# Tuning a nanobody against a bacterial enamine/imine deaminase

The target is a bacterial enamine/imine deaminase, an enzyme that clears reactive intermediates of amino acid metabolism.

Target sequence: MIERQETKARMSRVVKHNGTIYLCGQVCADATKDITEQTQTMLDKVEVLLEQAGSDKEHMLSATIYIKDMSLFAEMNAVWDNWVPAGYAPARACVEASMARDVLLVEISVIAAEK

Starting nanobody: EVQLVESGGGLVQPGGSLRLSCAASGFTFPNGPMYWVRQAPGKGLEWVATISGRGGESYYVDSVKGRFTISRDNAKKSLYLQMNSLRAEDTAVYYCARSSRGSRGSSEDAGGFGYRGQGTLVTVSS

Predicted structure:
């Protein structure tokens, strides 16, 4: 059965099916901040939502990072590398994209396994 | 494993404040999210607050928003709950928790907090 959590008109924040967890796209807490802070708060939110959904950052399967400009790549990675648990990195892609709001520098889409 | 010890509970009048503390004992303080939960007399566990591992994001049950503040000091291996404008319905045993492992990971589920301390009693009464 498909389980949906925090369902709204346009999307659910969490969808679970057959032991796989899909998070809606996550962005920073304060879009007025630089790429380092936007990445930090974005990943803080991922971490908490994964645990609420029955997973954790050791059980991520896939992470797609959307970045506004590849000139920000190194600074974003510095935050990511410090955050991801050693030996448990998900399958990751990072691509340049325009996001829903111009002030957003980074967004992430995460798929994870249930613990 | 982390052993957790809560303190700071007591008797307080409605409208008063208390600050709860939680210290990790004998272990490395968890690098992930931490939680406060409470159990009112005759009730199940209720999730109260969550804080991210870095301390940058915090979440609260609606009944305590604007009154309670969760914080952590990772250097001191400590978690805190500042409780202001206390009400009779806040009376409960308060627990800090490391993990939601008791159920399939919902931090809002009763009984989902397998790694918690012994608790500290907060009584709000005139």
């Amino acid at each position: 059965m498909i389980e949906r959590q925090e369902t709204k008109a346009r999307m659910s924040r969490v969808v679970k099916h057959n032991g796989t967890i899909y998070l809606c796209g996550q962005v920073c807490a304060d879009a007025t901040k630089d790429i380092t802070e936007q990445t930090q708060t974005m990943l803080d939110k991922v971490e908490v939502l994964l645990e609420q959904a029955g997973s954790d950052k050791e059980h991520m399967l896939s992470a797609t990072i959307y970045i506004k400009d590849m000139s920000l790549f190194a600074e974003m990675n510095a935050v990511w590398d410090n955050w991801v648990p050693a030996g448990y990195a998900p399958a990751r892609a990072c691509v340049e994209a325009s996001m829903a709001r111009d002030v957003l520098l980074v967004e992430i889409s995460v798929i994870a396994a249930e613990k | 494993e982390v052993q957790l010890v809560e303190s700071g509970g007591g008797l307080v009048q409605p409208g008063g404040s208390l600050r709860l503390s939680c210290a990790a004992s004998g272990f490395t303080f968890p690098n992930g999210p931490m939680y406060w939960v409470r159990q009112a007399p005759g009730k199940g566990l209720e999730w109260v607050a969550t804080i991210s591992g870095r301390g940058g994001e915090s979440y609260y049950v609606d009944s305590v928003k604007g009154r309670f503040t969760i914080s952590r000091d990772n250097a001191k291996k400590s978690l805190y709950l500042q409780m202001n404008s206390l009400r009779a319905e806040d009376t409960a045993v308060y627990y800090c928790a490391r993990s939601s492992r008791g159920s399939r990971g919902s931090s809002e589920d009763a009984g989902g907090f397998g790694y918690r301390g012994q608790g500290t009693l907060v009584t709000v009464s005139s």

The site centres on a target helix that includes Gln40 through Ala53. Its exposed face is largely acidic, with Asp44, Glu47 and Glu51 arranged around the hydrophobic Val48 and the basic Lys45. The starting nanobody meets it mainly through CDR1 and CDR2, the first two of its three binding loops. Residues are numbered sequentially along each chain, without an antibody numbering scheme.

All structures and binding effects here are computed predictions, and experiments might show something different. Each step makes a mutation in the best design so far and is judged against that design.

Step 1. S99D, in CDR3, makes the modelled interaction much weaker. The binder's Ser99 only grazes the target's Lys115, and with aspartate there the nanobody has no reliable predicted placement. Losing so faint a contact is unlikely to cost this much, so a likelier cause is the new negative charge near the target's Glu51. Serine stays.

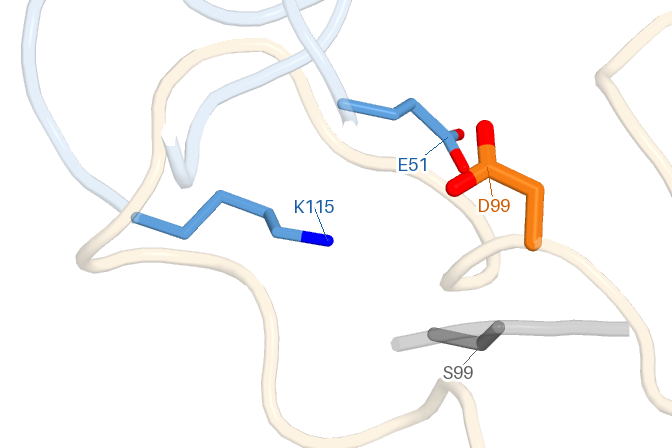
S99D, overlaid on the earlier design's pose, with the old side chain in gray, the new one in orange and the target's Glu51 and Lys115 in blue. Only one of the repeated predictions is pictured each time, with dashes for its possible hydrogen bonds; a bond that most other predictions lack is treated as absent in the text.

Step 2. With Y59D, in CDR2, the modelled interaction gets far weaker. The binder's Tyr59 rests against the target's Val48, whereas the aspartate variant finds no convincing position on the target. Replacing a broad ring with a short, charged group probably removes a useful cover for that hydrophobic side chain. The mutation is dropped.

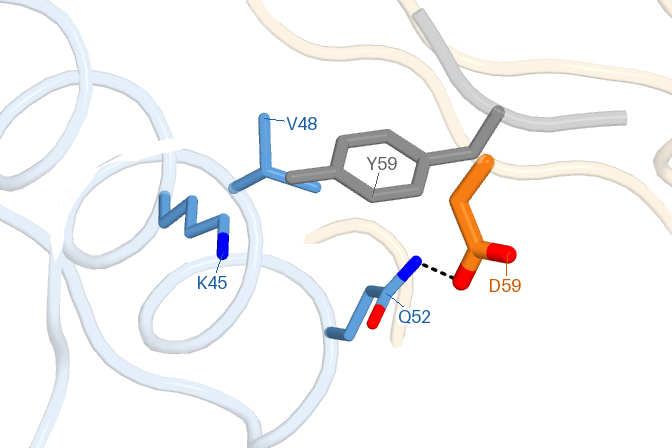
Y59D beside the target's Lys45, Val48 and Gln52.

Step 3. S99R strengthens the modelled interaction. Where the binder's serine brushes the target's Lys115, arginine lies against Glu51 on the target helix. A long, positively charged side chain is a plausible match for this acidic surface, although this comparison alone cannot say whether charge, reach or something else is responsible. The Arg99 variant becomes the best design so far.

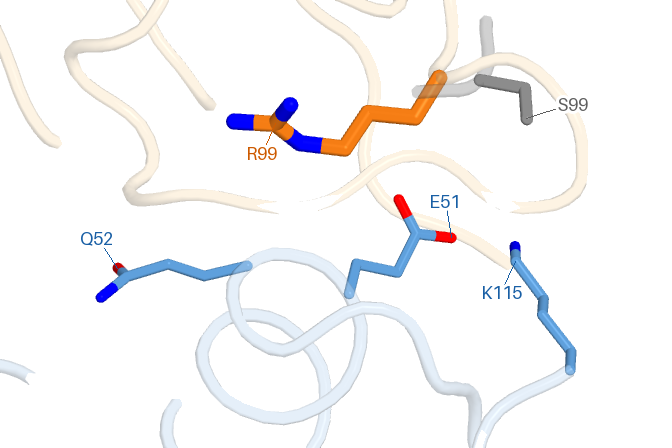
S99R with the target's Glu51, Gln52 and Lys115.

Step 4. E57N, in CDR2, leaves the modelled interaction much weaker. The binder's Glu57 lies along the target's Asp44 and Lys45, but with asparagine no dependable complex emerges. Asparagine is shorter and uncharged, so it may give up both packing surface and attraction to the lysine while still placing a polar group in the interface. Glutamate is retained.

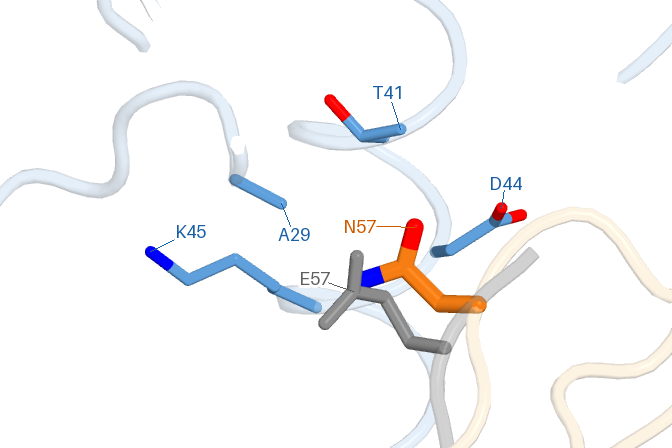
E57N near the target's Ala29, Thr41, Asp44 and Lys45.

Step 5. The modelled interaction also weakens sharply with E57H. Glutamate's contacts with the target's Asp44 and Lys45 give way to an uncertain placement of the whole nanobody. Histidine's rigid, polar ring may fit poorly where a flexible chain can settle against the helix, and it is not carried forward.

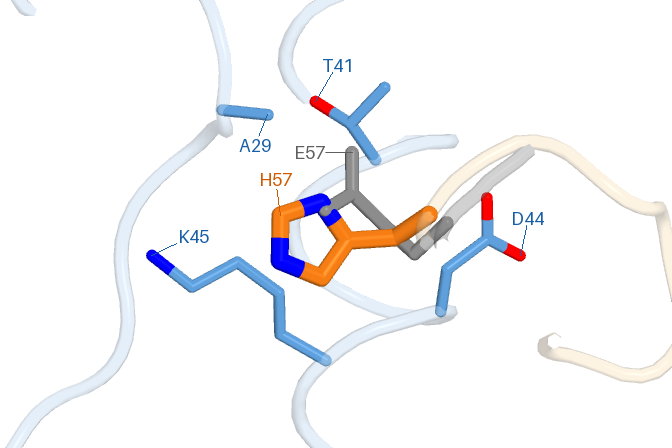
E57H with the target's Ala29, Thr41, Asp44 and Lys45.

Step 6. G53H, in CDR2, greatly weakens the modelled interaction. The binder's Gly53 makes a hydrogen bond through its backbone to the target's Glu47, and the histidine variant cannot be placed with confidence. Glycine lets a backbone approach closely and adopt angles that other residues resist, so a bulky replacement could crowd the helix or distort the loop. Gly53 stays.

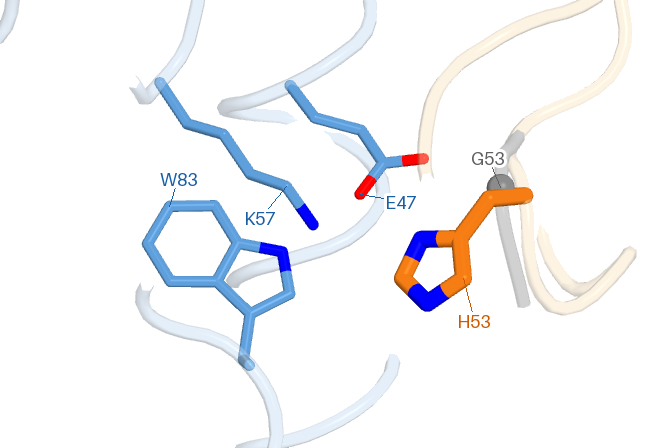
G53H alongside the target's Glu47, Lys57 and Trp83.

Step 7. After P33R, in CDR1, the modelled interaction is far weaker. The binder's Pro33 nestles among the target's Glu47, Val48 and Glu51, and with arginine the prediction yields no trustworthy arrangement. The nearby acids might seem to invite a positive charge, but this central spot probably lacks room for so long a side chain. Proline is kept.

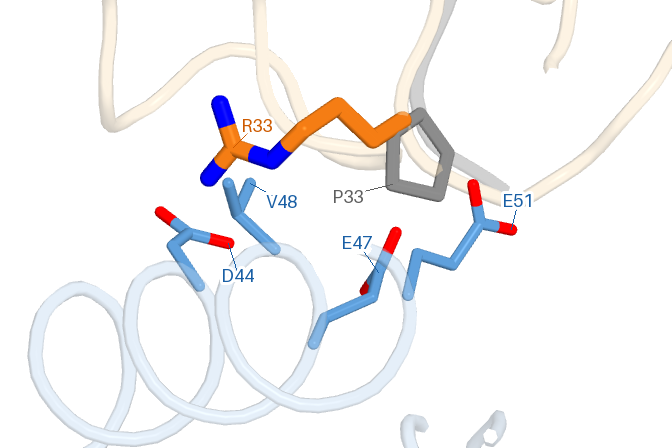
P33R, overlaid on the earlier design's pose, with the target's Asp44, Glu47, Val48 and Glu51.

Step 8. P33K makes the modelled interaction much weaker too, and is set aside. Proline's fit against the target's Glu47, Val48 and Glu51 is again replaced by an ill-defined complex. Lysine is slimmer than arginine but still long and charged. Together the two results suggest that a compact nonpolar ring, and perhaps the stiffness it gives the loop, matters more here than complementary charge.

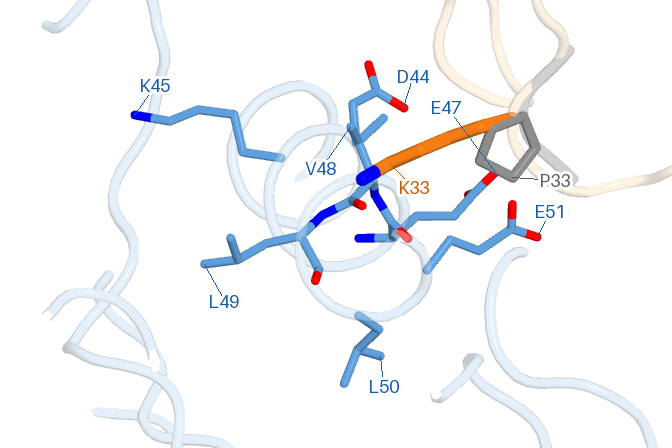
P33K, overlaid on the earlier design's pose, among target residues including Asp44, Glu47, Val48 and Glu51.

Step 9. S107T, in CDR3, leaves the modelled interaction about the same. The binder's Ser107 has only a glancing contact with the target's Gln52, and threonine makes no consistent contact at all. An extra methyl group at the edge of the interface appears to matter little, so the best design so far keeps serine.

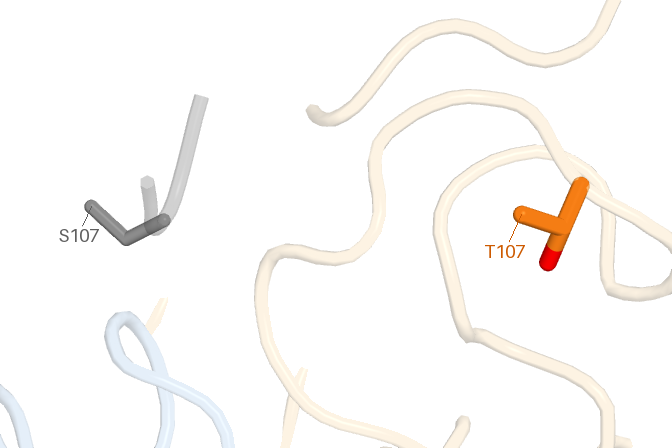
S107T, with the old binder overlaid on the new pose and no target residue near enough to draw.

Step 10. The modelled interaction becomes far weaker with Y35A, in CDR1. The binder's Tyr35 forms a hydrogen bond with the target's Glu51, while the alanine variant has no credible docking position. Alanine removes both the hydroxyl and the ring that holds it in place, so the lost bond and the space left behind could each contribute. Tyrosine remains.

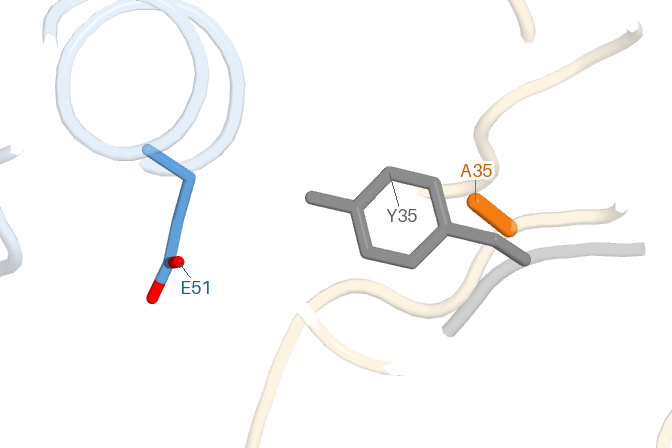
Y35A opposite the target's Glu51.

Step 11. Y59W weakens the modelled interaction by a large margin. Tryptophan keeps tyrosine's contact with the target's Val48 and also reaches Lys45, while the binder's Glu57 loses its own contact with that lysine. The larger ring may be displacing its neighbour, though the contacts do not fully explain so steep a drop. Touching more of the target does not guarantee a better fit, and Tyr59 stays.

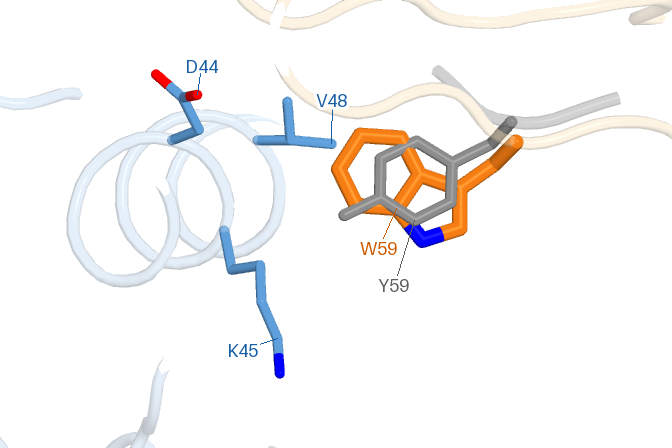
Y59W against the target's Asp44, Lys45 and Val48.

Step 12. With R54L, in CDR2, the modelled interaction gets much weaker. The binder's Arg54 leans on the target's Gln40 and Asp44 and forms a salt bridge with the aspartate. With leucine, the nanobody's position becomes unreliable. Leucine offers hydrocarbon surface but cannot pair with a carboxylate, which suggests that the salt bridge helps anchor this end of the helix. Arginine is retained.

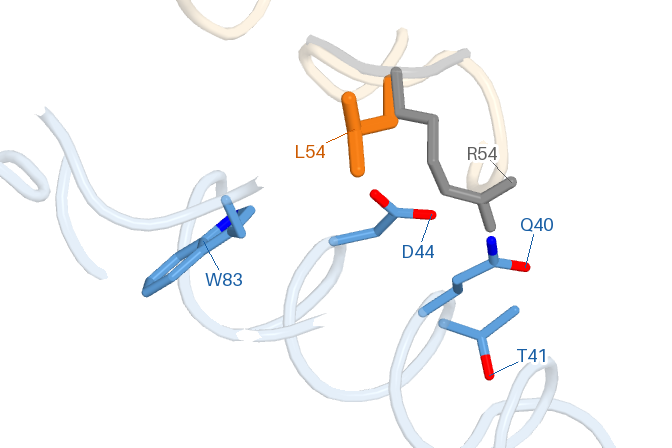
R54L, overlaid on the earlier design's pose, with the target's Gln40, Thr41, Asp44 and Trp83.

Step 13. E57R produces a far weaker modelled interaction and is discarded. In place of glutamate's packing against the target's Asp44 and Lys45, there is no well-defined complex. Arginine could in principle pair with the aspartate, but it also brings extra length and a positive charge close to the lysine, either of which may outweigh that attraction.

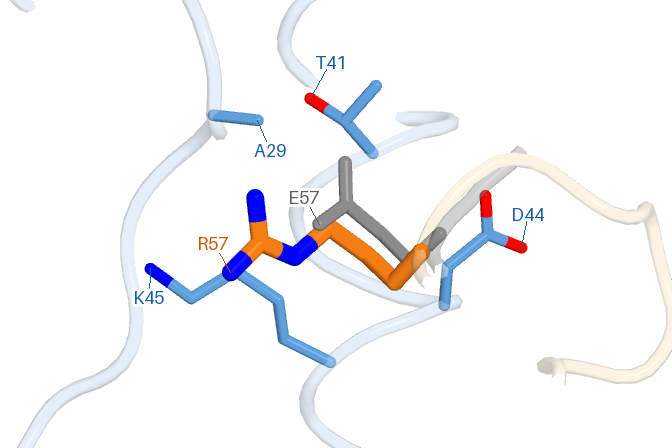
E57R beside the target's Ala29, Thr41, Asp44 and Lys45.

Step 14. The modelled interaction is essentially unchanged by R99N. The binder's Arg99 sits against the target's Glu51, whereas asparagine only skims Glu51 and Lys115. Since a neutral residue does about as well, neither positive charge nor close packing seems essential here, and the contacts leave the advantage over serine unexplained. The clearest preference at this position is against aspartate. The best design so far keeps Arg99.

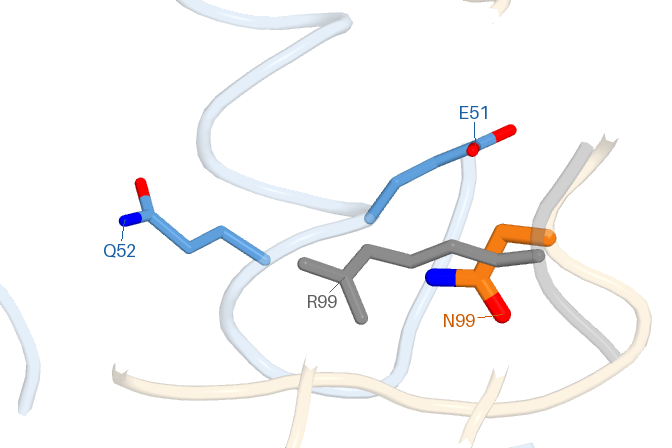
R99N near the target's Glu51 and Gln52.

Step 15. S103G, in CDR3, makes the modelled interaction stronger. The binder's Ser103 scarcely reaches the target's Gly54. Glycine instead uses its backbone to form hydrogen bonds with the target's Gln5, on a nearby strand, and with the backbone of Gln52 near the end of the helix. The binder's Arg99 also gains contact with Gln52. Removing the side chain probably lets the loop bend or approach in a way serine hinders. Gly103 is carried forward with Arg99.

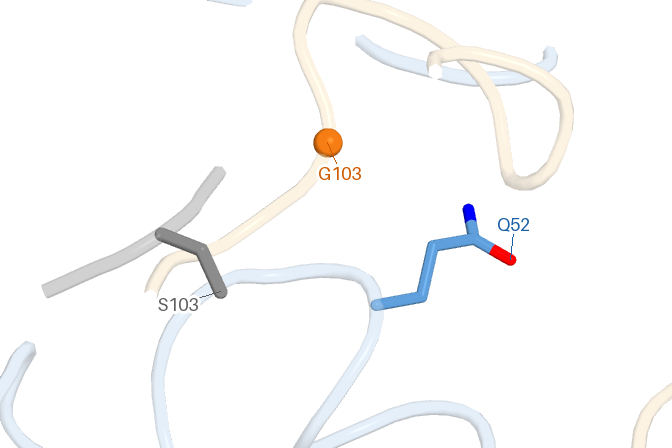
S103G, with the old binder overlaid on the new pose, beside the target's Gln52.

Step 16. With T50I, in CDR2, the modelled interaction gets weaker. The binder's Thr50 touches the target's Val48, while isoleucine extends to Glu51 and Gln52 as well, and the nanobody shifts on the target. The binder's Tyr35 gains packing against the target's Glu51, its Arg99 takes over from its Arg98 in a salt bridge to that glutamate, and its Arg101 forms a salt bridge with the target's Glu58. Meanwhile, the binder's Pro33 and Arg99 lose touch with the target's Val48 and Gln52, respectively. The larger side chain seems to push the central fit out of place at a cost the new contacts do not repay. Threonine stays.

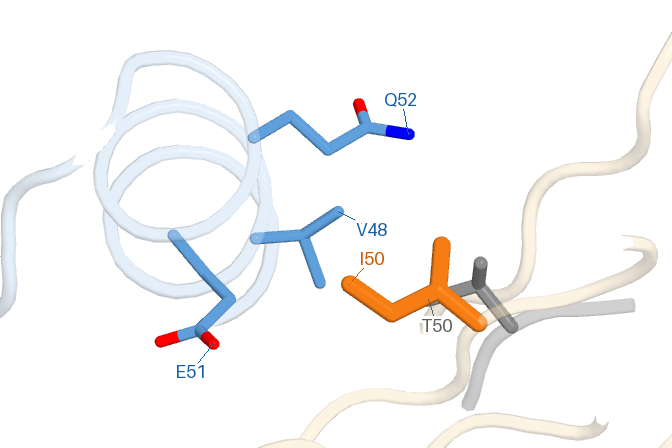
T50I with the target's Val48, Glu51 and Gln52.

Step 17. S106T, in CDR3, makes no appreciable difference to the modelled interaction. The binder's Ser106 just brushes the target's Gln52, and threonine holds no lasting contact. The neighbouring Ser107 also stops resting against that glutamine, with little apparent cost, which suggests that this stretch of the loop bears little load. The mutation is not kept.

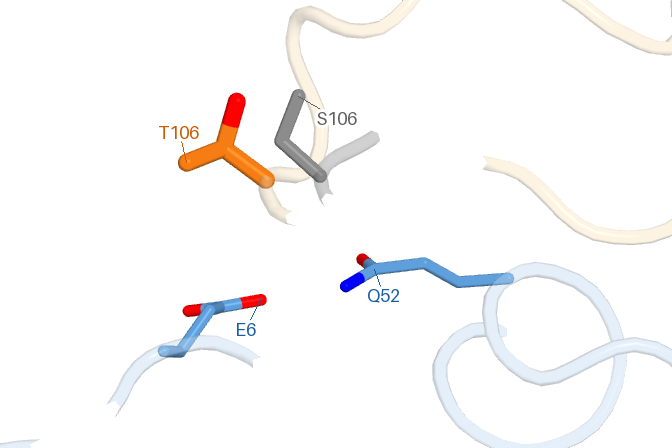
S106T near the target's Glu6 and Gln52.

Step 18. The modelled interaction gets stronger with E57V. Valine preserves glutamate's contacts with the target's Asp44 and Lys45 and adds Thr41, while the binder's Tyr35 gains packing against the target's Glu51. Removing a negative charge beside Asp44 may help, but cannot be the whole explanation, because asparagine, histidine and arginine remove it too. More likely, a compact, branched hydrocarbon suits the carbon-rich portions of these polar target side chains. Val57 is kept.

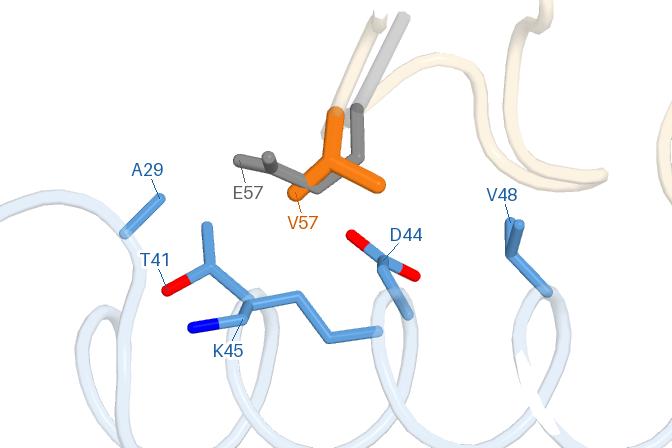
E57V among the target's Ala29, Thr41, Asp44, Lys45 and Val48.

The best design overall combines E57V, S99R and S103G. Its modelled interaction is much stronger than that of the starting nanobody, and its interface is predicted with confidence.

Final nanobody: EVQLVESGGGLVQPGGSLRLSCAASGFTFPNGPMYWVRQAPGKGLEWVATISGRGGVSYYVDSVKGRFTISRDNAKKSLYLQMNSLRAEDTAVYYCARRSRGGRGSSEDAGGFGYRGQGTLVTVSS

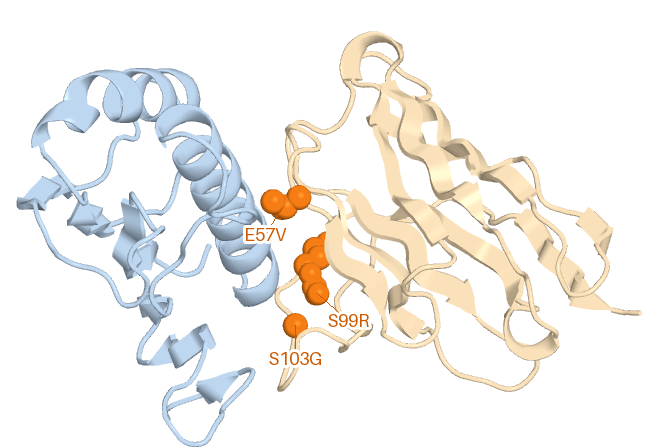
The whole final complex, with the target in pale blue, the binder in pale orange and the side chains that differ from the start as orange spheres.

For this target, the predictions favor a close fit around the helix's Val48, with polar partners for the surrounding acids. The binder's compact Pro33, modestly sized Thr50 and aromatic Tyr59 cover that valine. Its Arg54 supplies a positive charge for the target's Asp44, while Tyr35 offers a hydrogen bond and Arg98 a salt bridge to the target's Glu51, although no mutation tests Arg98. At binder position 57, small, nonpolar valine does best among the residues tried, despite its charged neighbours. Glycine is favored at positions 53 and 103, where the binder's backbone itself bonds to the target.

The predictions are more tolerant elsewhere in CDR3, accepting arginine or asparagine at 99 and serine or threonine at 106 and 107. They argue against aspartate at binder positions 59 and 99, long basic side chains at 33, and asparagine, histidine or arginine at 57. They also disfavor adding bulk at 50, 53 or 59, and stripping away the side chains at 35 and 54 that pair with the target's acids.